The target is a bacterial Fido domain-containing protein.

Target sequence: MNYLNMNQILAIYYEVIEHTGGAKGIRDVRLLESAIARPQATFTKKDLYPNVFSKAAALGHSIISNHPFIDGNKRTGYMTMRLFLNVNGYDMKAPLQEKYEFVMEIAKGMSKEKSIAKWLKEHSQKIEKTTS

Starting nanobody, numbered sequentially like the target: QVQLVESGGGLVQAGGSLRLSCVVSGSISSILFMGWYRQAPGKQRELVAAIFSRGATIYVDSVKGRFTISKDNAKKTVYLQMNSLKPEDTADYFCNLIRLTPDFTQVWGQGTQVTVSS

The two are predicted to dock like this:
Amino acid sequence: MNYLNMNQILAIYYEVIEHTGGAKGIRDVRLLESAIARPQATFTKKDLYPNVFSKAAALGHSIISNHPFIDGNKRTGYMTMRLFLNVNGYDMKAPLQEKYEFVMEIAKGMSKEKSIAKWLKEHSQKIEKTTS
Amino acid sequence: QVQLVESGGGLVQAGGSLRLSCVVSGSISSILFMGWYRQAPGKQRELVAAIFSRGATIYVDSVKGRFTISKDNAKKTVYLQMNSLKPEDTADYFCNLIRLTPDFTQVWGQGTQVTVSS
Repeated sequence: MNYLNMNQILAIYYEVIEHTGGAKGIRDVRLLESAIARPQATFTKKDLYPNVFSKAAALGHSIISNHPFIDGNKRTGYMTMRLFLNVNGYDMKAPLQEKYEFVMEIAKGMSKEKSIAKWLKEHSQKIEKTTS
Repeated sequence: QVQLVESGGGLVQAGGSLRLSCVVSGSISSILFMGWYRQAPGKQRELVAAIFSRGATIYVDSVKGRFTISKDNAKKTVYLQMNSLKPEDTADYFCNLIRLTPDFTQVWGQGTQVTVSS
């Protein structure tokens, strides 16, 4: 399992904010540290998030819902989930409108980690070579 | 359109070195991530190393200290320097590029074979 660290998530964030604009900055670094740690959280020496999809869901939910950044939390959280899946051998496949609605439901508090993980599993495939 | 072309694979003895190159054709704007994946026969494709546009890197544990990813923006090229090669490194190696777009556009190369003999 490949995990993302602070520098890697900040790399995503800075690319997002430079692309979209908006107010730059970290609103609360402790919320960002908490989000980064969640995929490896344990209870009774067992992973709370035992698979790639539940780990991605925990990471993305924390960024989107808890707003560690001043701006760009939704897009950063979304891109962080996609990158986490990609570095662990999965690629998200869904129409753009469904991806948008997925992110908005998280941001509105309508989705929790289990439902997010289910959506990711249903809309992701193992990475394979693209025929050209 | 963006295309990726890998080169530098081949046959090498254990302990040897190879340098893989991945040349990008087309626009390099909005690139989030470029990386190398590998796939051994009968195994799932796995990440080897990656580099973010701002220079942050990822290495899997099995290659830390042996492999180095780097880039040359002027040549639109990403490199994988592979040192202290082991038979376990035998695989097809694929270059990957991810753009920071709403659809998270992803491009793969056709791959280059690396064979490490004992």

All structures and outcomes here are computer predictions, not measurements.

The first step changes the nanobody's serine 53 to asparagine and leucine 100 to tyrosine. In a word, the prediction is neutral. Asn53, in CDR2, keeps a hydrogen bond to the target's Glu15. In CDR3, the tyrosine trades the target's Glu15 and Met79 for His19 and Thr20, apparently an even exchange. The starting design remains the parent sequence.

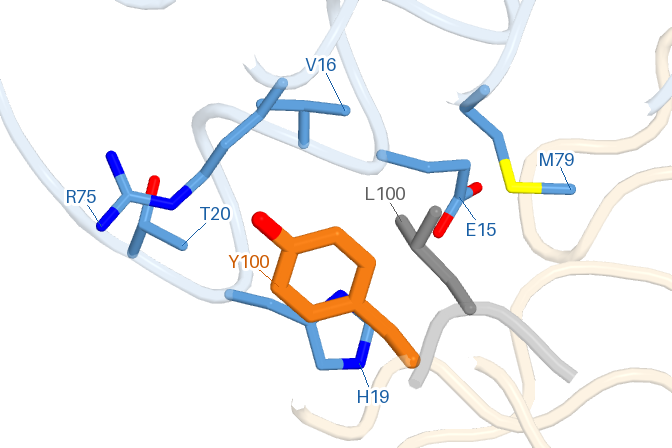
Leucine 100 to tyrosine near the target's Val16, His19 and Thr20, with the old side chain gray, the new one orange and target residues blue. Only one of the repeated predictions is pictured each time, with dashes for its possible hydrogen bonds; the text follows the consensus of the predictions, so the two can differ.

Here arginine 54 to tyrosine and leucine 100 to glycine are examined. Predicted binding is diminished. Tyr54, in CDR2, replaces salt bridges to the target's Glu15 and Glu18 with packing and a hydrogen bond, while glycine has no side chain to cover Val16 and Met79. Either loss could account for the decline.

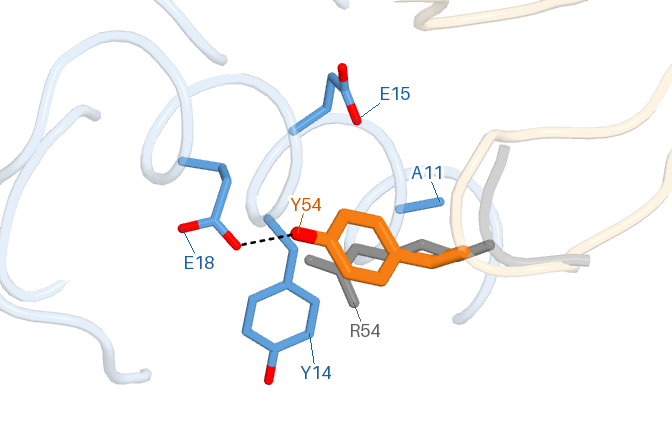
Arginine 54 to tyrosine beside the target's Tyr14, Glu15 and Glu18.

The mutant combining isoleucine 58 to phenylalanine, isoleucine 98 to methionine and phenylalanine 104 to aspartate should bind more avidly than the parent sequence. In CDR3, Asp104 gives up hydrophobic packing on the target's Met79 and Leu83 for salt bridges to Arg82 and Lys99 and a hydrogen bond to Tyr78. A carboxylate suits that basic patch, although the credit cannot be divided. Phe58, in CDR2, extends to the target's Asn2 and Val87, and Met98 moves from its Asn86 to Arg82. All three changes are carried forward.

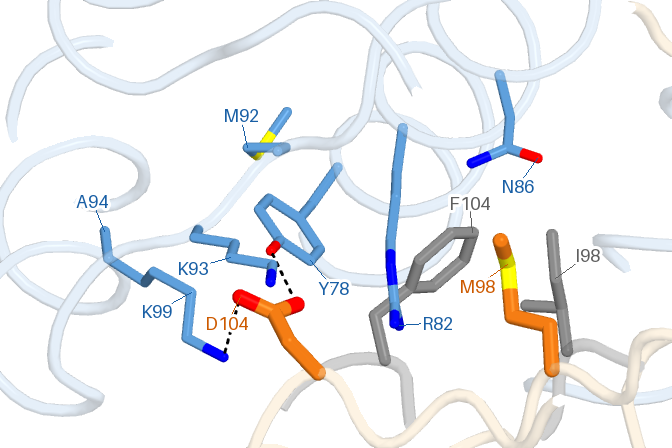
Phenylalanine 104 to aspartate and isoleucine 98 to methionine near the target's Tyr78, Arg82 and Lys99.

Consider phenylalanine 52 to tyrosine with aspartate 103 to arginine. The pair is predicted to hurt binding. The CDR2 ring shifts from the target's Gln8 and Leu83 toward Ile12 and Glu15, perhaps to accommodate its hydroxyl. Arg103 finds no lasting partner and brings positive charge where aspartate grazed the target's Lys99.

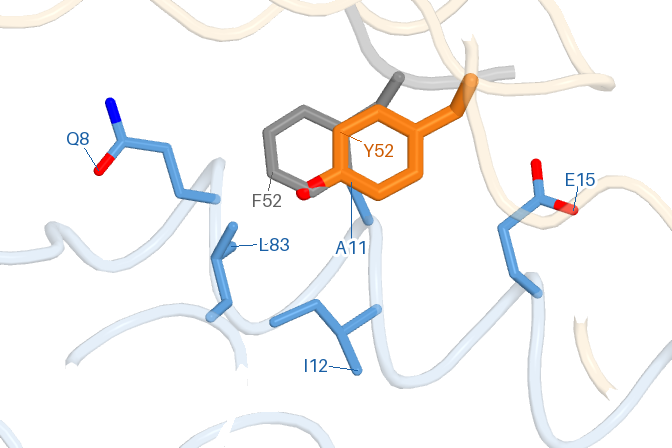
Phenylalanine 52 to tyrosine among the target's Gln8, Ala11, Ile12 and Leu83.

The next changes, both in CDR3, are methionine 98 to asparagine and glutamine 106 to glutamate. The modelled hold is looser. The shorter, polar Asn98 scarcely reaches the target's Arg82. Glu106 gains a salt bridge to the target's Lys93 but sits close to Asp91, formerly a hydrogen-bond partner, where repulsion may outweigh the gain.

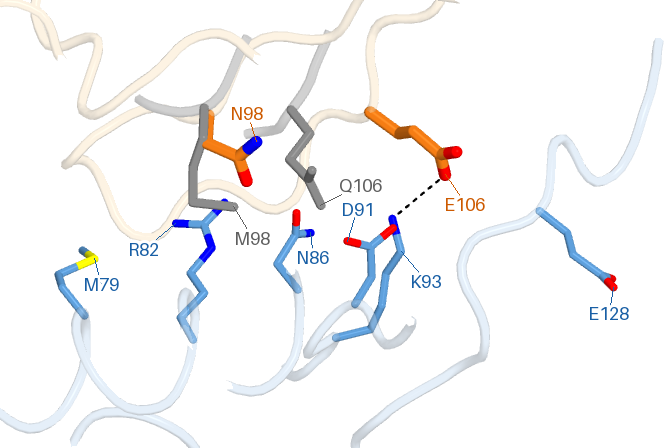
Glutamine 106 to glutamate and methionine 98 to asparagine near the target's Arg82, Asp91 and Lys93.

For isoleucine 31 to threonine with proline 102 to arginine, the predicted verdict is neutral. Either residue at 31, in CDR1, only brushes the target's Glu15. Like proline, Arg102 lies against the target's Leu96 and bonds to Lys99 through the backbone, so little changes. The parent sequence stays.

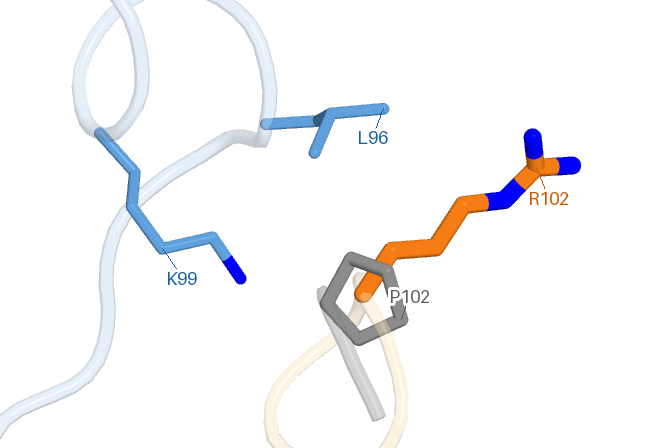
Proline 102 to arginine beside the target's Leu96 and Lys99.

The following step examines arginine 54 to lysine and phenylalanine 58 to leucine. Computed binding is essentially unaffected, and neither is kept. Lys54 exchanges packing on the target's Tyr14 for a salt bridge to Glu18. Leu58 still covers the target's Gln8 and Val87, suggesting that an aromatic ring is dispensable here.

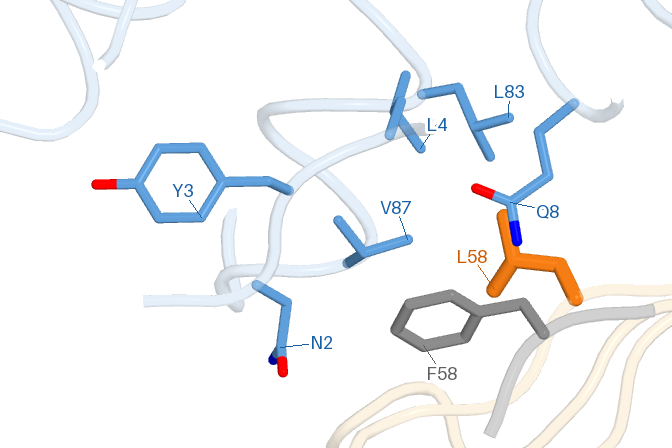
Phenylalanine 58 to leucine near the target's Asn2, Gln8 and Val87.

With phenylalanine 58 to threonine and proline 102 to serine, the nanobody is expected to bind far less avidly. Thr58 hydrogen-bonds to the target's Gln8 but loses Asn2 and Val87, and neighbouring Thr57 loses its backbone bond to Gln8. Ser102 leaves the target's Leu96. Small polar side chains seem poor replacements for nonpolar bulk at one or both sites.

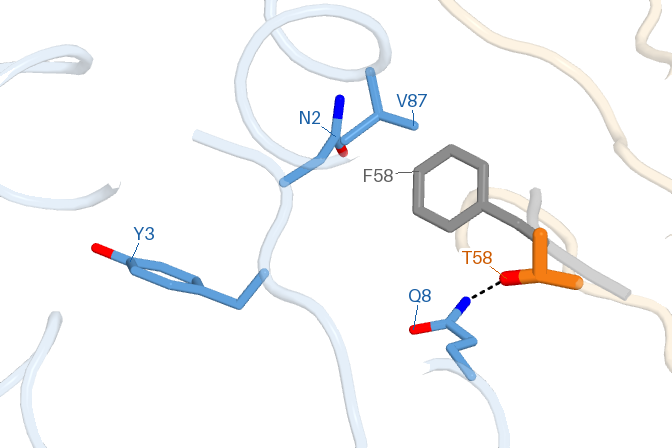
Phenylalanine 58 to threonine near the target's Asn2, Gln8 and Val87.

Take phenylalanine 52 to leucine with leucine 100 to phenylalanine. In the model, they hurt binding. Leu52 retains the target's Ala11 but loses Gln8 and Leu83. Phe100 leaves the target's Glu15 and adds His19 and Arg75, which may not repay the lost packing in CDR2.

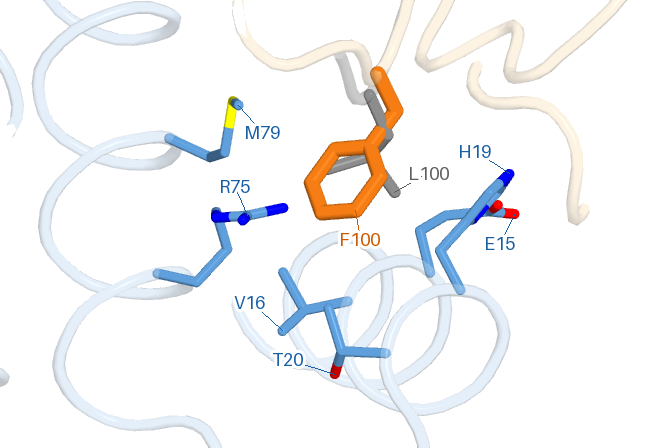
Leucine 100 to phenylalanine among the target's Val16, His19, Arg75 and Met79.

The changes now are phenylalanine 33 to valine, proline 102 to glycine and aspartate 104 to tryptophan. The predicted grip is looser. Val33, in CDR1, falls short of the target's Leu83, and Gly102 loses Leu96 and Lys99. Trp104 rests on the target's Met79, Arg82 and Leu83 but cannot form salt bridges. The nanobody's Asp103 takes over the bridge to Arg82, apparently without making up for the combined losses.

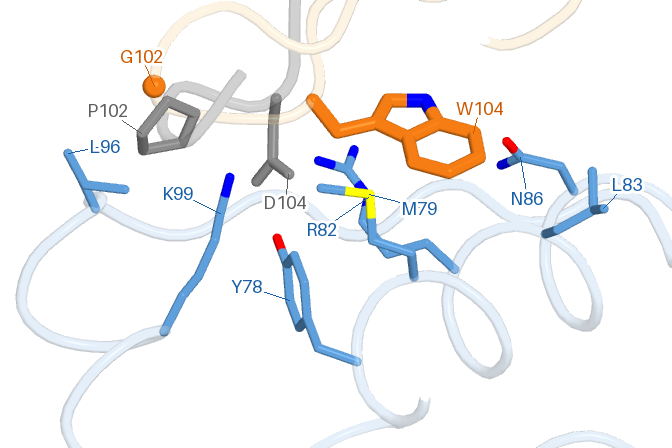
Aspartate 104 to tryptophan and proline 102 to glycine near the target's Arg82, Leu96 and Lys99.

Phenylalanine 58 to isoleucine with leucine 100 to isoleucine is, in a word, better by prediction. The restored Ile58 lies on the target's Gln8, Leu83 and Val87. Ile100 keeps the target's Glu15 and Val16 and exchanges Met79 for His19. Compact branched side chains may fit these helical surfaces more closely, though neither change is tested alone. Both enter the parent sequence.

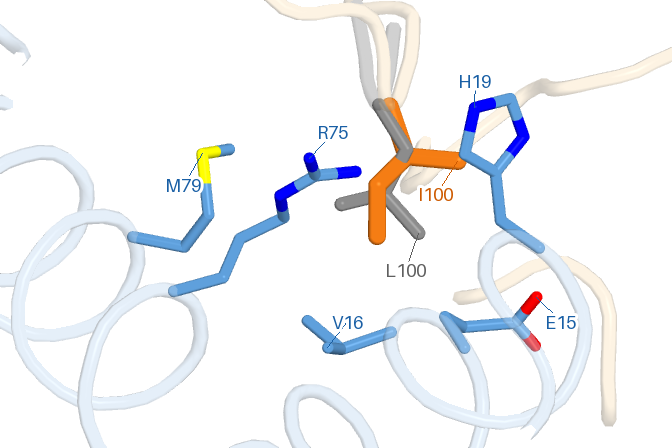
Leucine 100 to isoleucine beside the target's Glu15, Val16 and His19.

Isoleucine 100 to tyrosine is examined next, with aspartate 103 to glutamate. Modelled binding is diminished. The tyrosine touches the target's His19 and Met79 but abandons Glu15 and Val16. Position 103 stays acidic and peripheral, so the ring is the likelier cause, even though it was tolerated earlier in place of leucine.

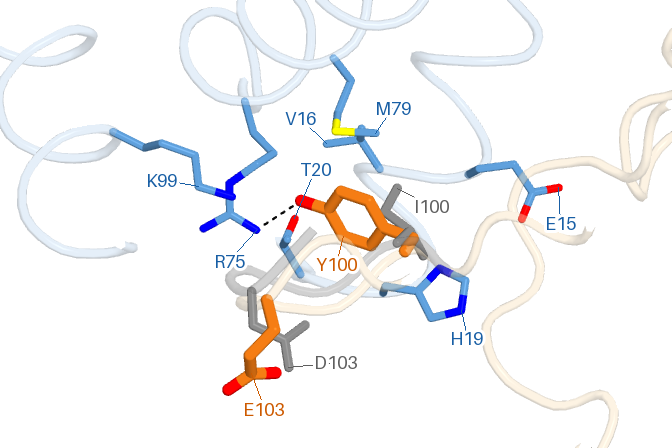
Isoleucine 100 to tyrosine and aspartate 103 to glutamate near the target's Val16, His19, Met79 and Lys99.

The mutant with isoleucine 58 to leucine and aspartate 104 to tryptophan should bind about as the parent sequence does, and is set aside. Leu58 keeps the target's Gln8 and Val87. Trp104 replaces salt bridges with packing on the target's Arg82, Leu83 and Asn86, while the nanobody's Asp103 pairs with Lys99, possibly compensating.

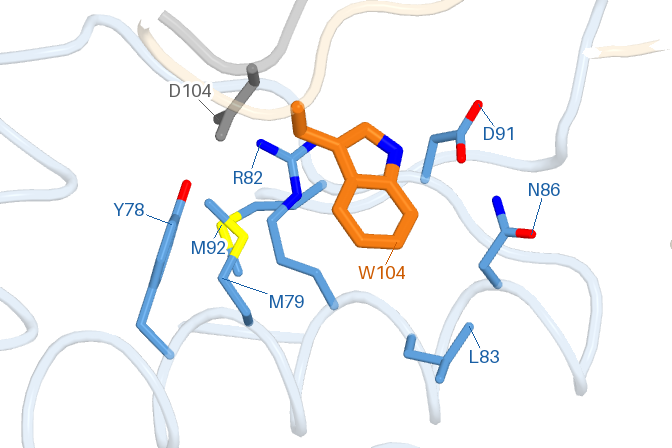
Aspartate 104 to tryptophan against the target's Arg82, Leu83 and Asn86.

Now consider proline 102 to leucine with threonine 105 to asparagine. They leave predicted binding about the same and are not kept. Leu102 gains packing on the target's Tyr78, Leu96 and Tyr100, but nearby Asp104 loses its hydrogen bonds to Tyr78 and Arg82, and the effects may cancel. Asn105 gives up only a faint contact with the target's Arg82.

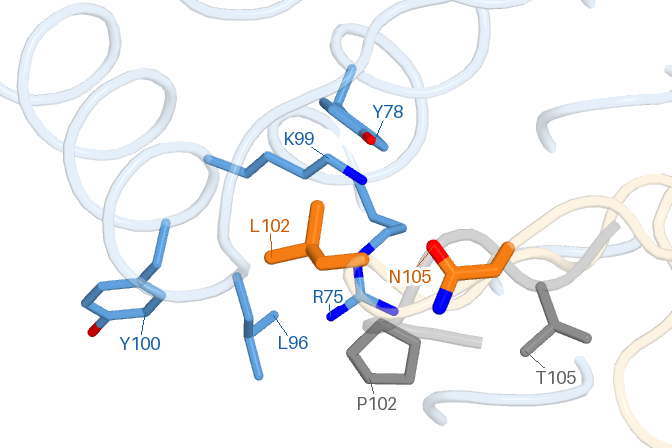
Proline 102 to leucine and threonine 105 to asparagine near the target's Tyr78, Leu96 and Tyr100.

This step changes aspartate 103 to glycine and aspartate 104 to tryptophan. The computed hold is looser. Trp104 packs against the target's Met79 and Arg82, but Gly103 cannot take over a salt bridge. Removing both carboxylates leaves the target's Arg82 and Lys99 without these acidic partners, a plausible reason for the decline.

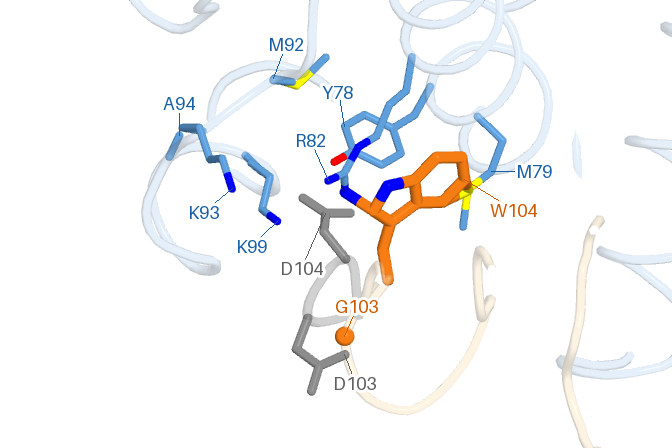
Aspartate 104 to tryptophan and aspartate 103 to glycine near the target's Met79, Arg82 and Lys99.

For serine 53 to asparagine with methionine 98 to isoleucine, the one-word prediction is better. Asn53 both hydrogen-bonds to and packs against the target's Glu15. Ile98 returns from the target's Arg82 to Asn86, while the backbone of the nanobody's Thr105 bonds to Arg82. Each residue has appeared before without a clear advantage, so the gain may depend on context. Both are carried forward.

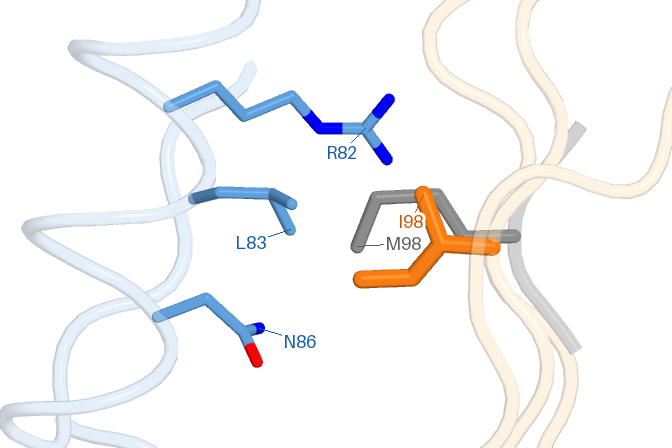
Methionine 98 to isoleucine near the target's Arg82, Leu83 and Asn86.

Here phenylalanine 52 to aspartate and isoleucine 100 to tyrosine are examined. Predicted binding is greatly diminished. Asp52 gives up the ring's packing on the target's Gln8, Ala11, Ile12 and Leu83 and places a negative charge beside Glu15, probably a double penalty. The tyrosine again leaves the target's Glu15 and Val16, and the nanobody shifts its position on the target.

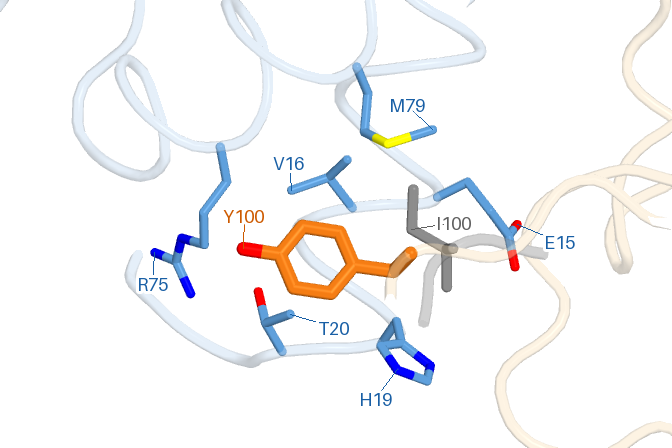
Isoleucine 100 to tyrosine among the target's Val16, His19, Arg75 and Met79.

The best design is therefore the last parent sequence, which differs from the start by serine 53 to asparagine, leucine 100 to isoleucine and phenylalanine 104 to aspartate. It is predicted to bind far better than the start, with a confidently modelled interface.

Final sequence: QVQLVESGGGLVQAGGSLRLSCVVSGSISSILFMGWYRQAPGKQRELVAAIFNRGATIYVDSVKGRFTISKDNAKKTVYLQMNSLKPEDTADYFCNLIRITPDDTQVWGQGTQVTVSS

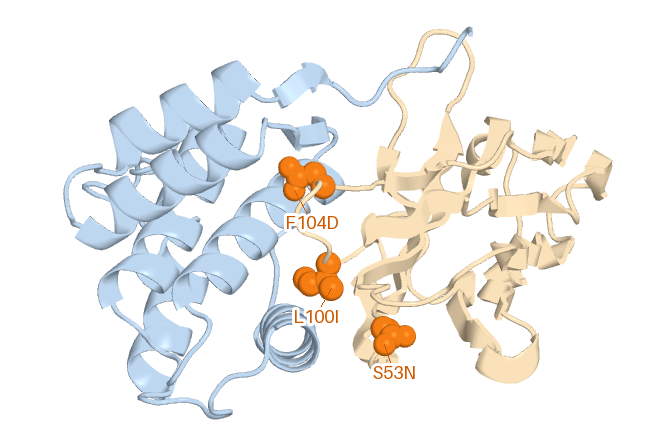
The final complex, with the target pale blue, the nanobody pale orange and side chains that differ from the start as orange spheres.

Because the changes came in groups, preferences at single positions are inferences. The predictions favor nonpolar cover for the target's Ile12, Val16, Met79, Leu83 and Val87, supplied by the nanobody's Leu32, Phe33, Phe52 and Ile100, with hydrophobic side chains at 58 and 98. The target's acidic Glu15 and Glu18 suit a hydrogen-bonding residue at 53 and a positive one at 54. Its basic Arg82 and Lys99 suit aspartate at 104, where tryptophan breaks even only with Asp103 bridging to Lys99. Neutral Gln106 serves the target's Asp91, and position 102 tolerates proline, arginine or leucine.

The predictions argue against replacing the nanobody's Phe52, placing acids beside the target's Glu15 or Asp91, or removing both carboxylates at 103 and 104. They also disfavor small polar residues at 58 and 98, serine or glycine at 102, and glycine or an aromatic ring at 100.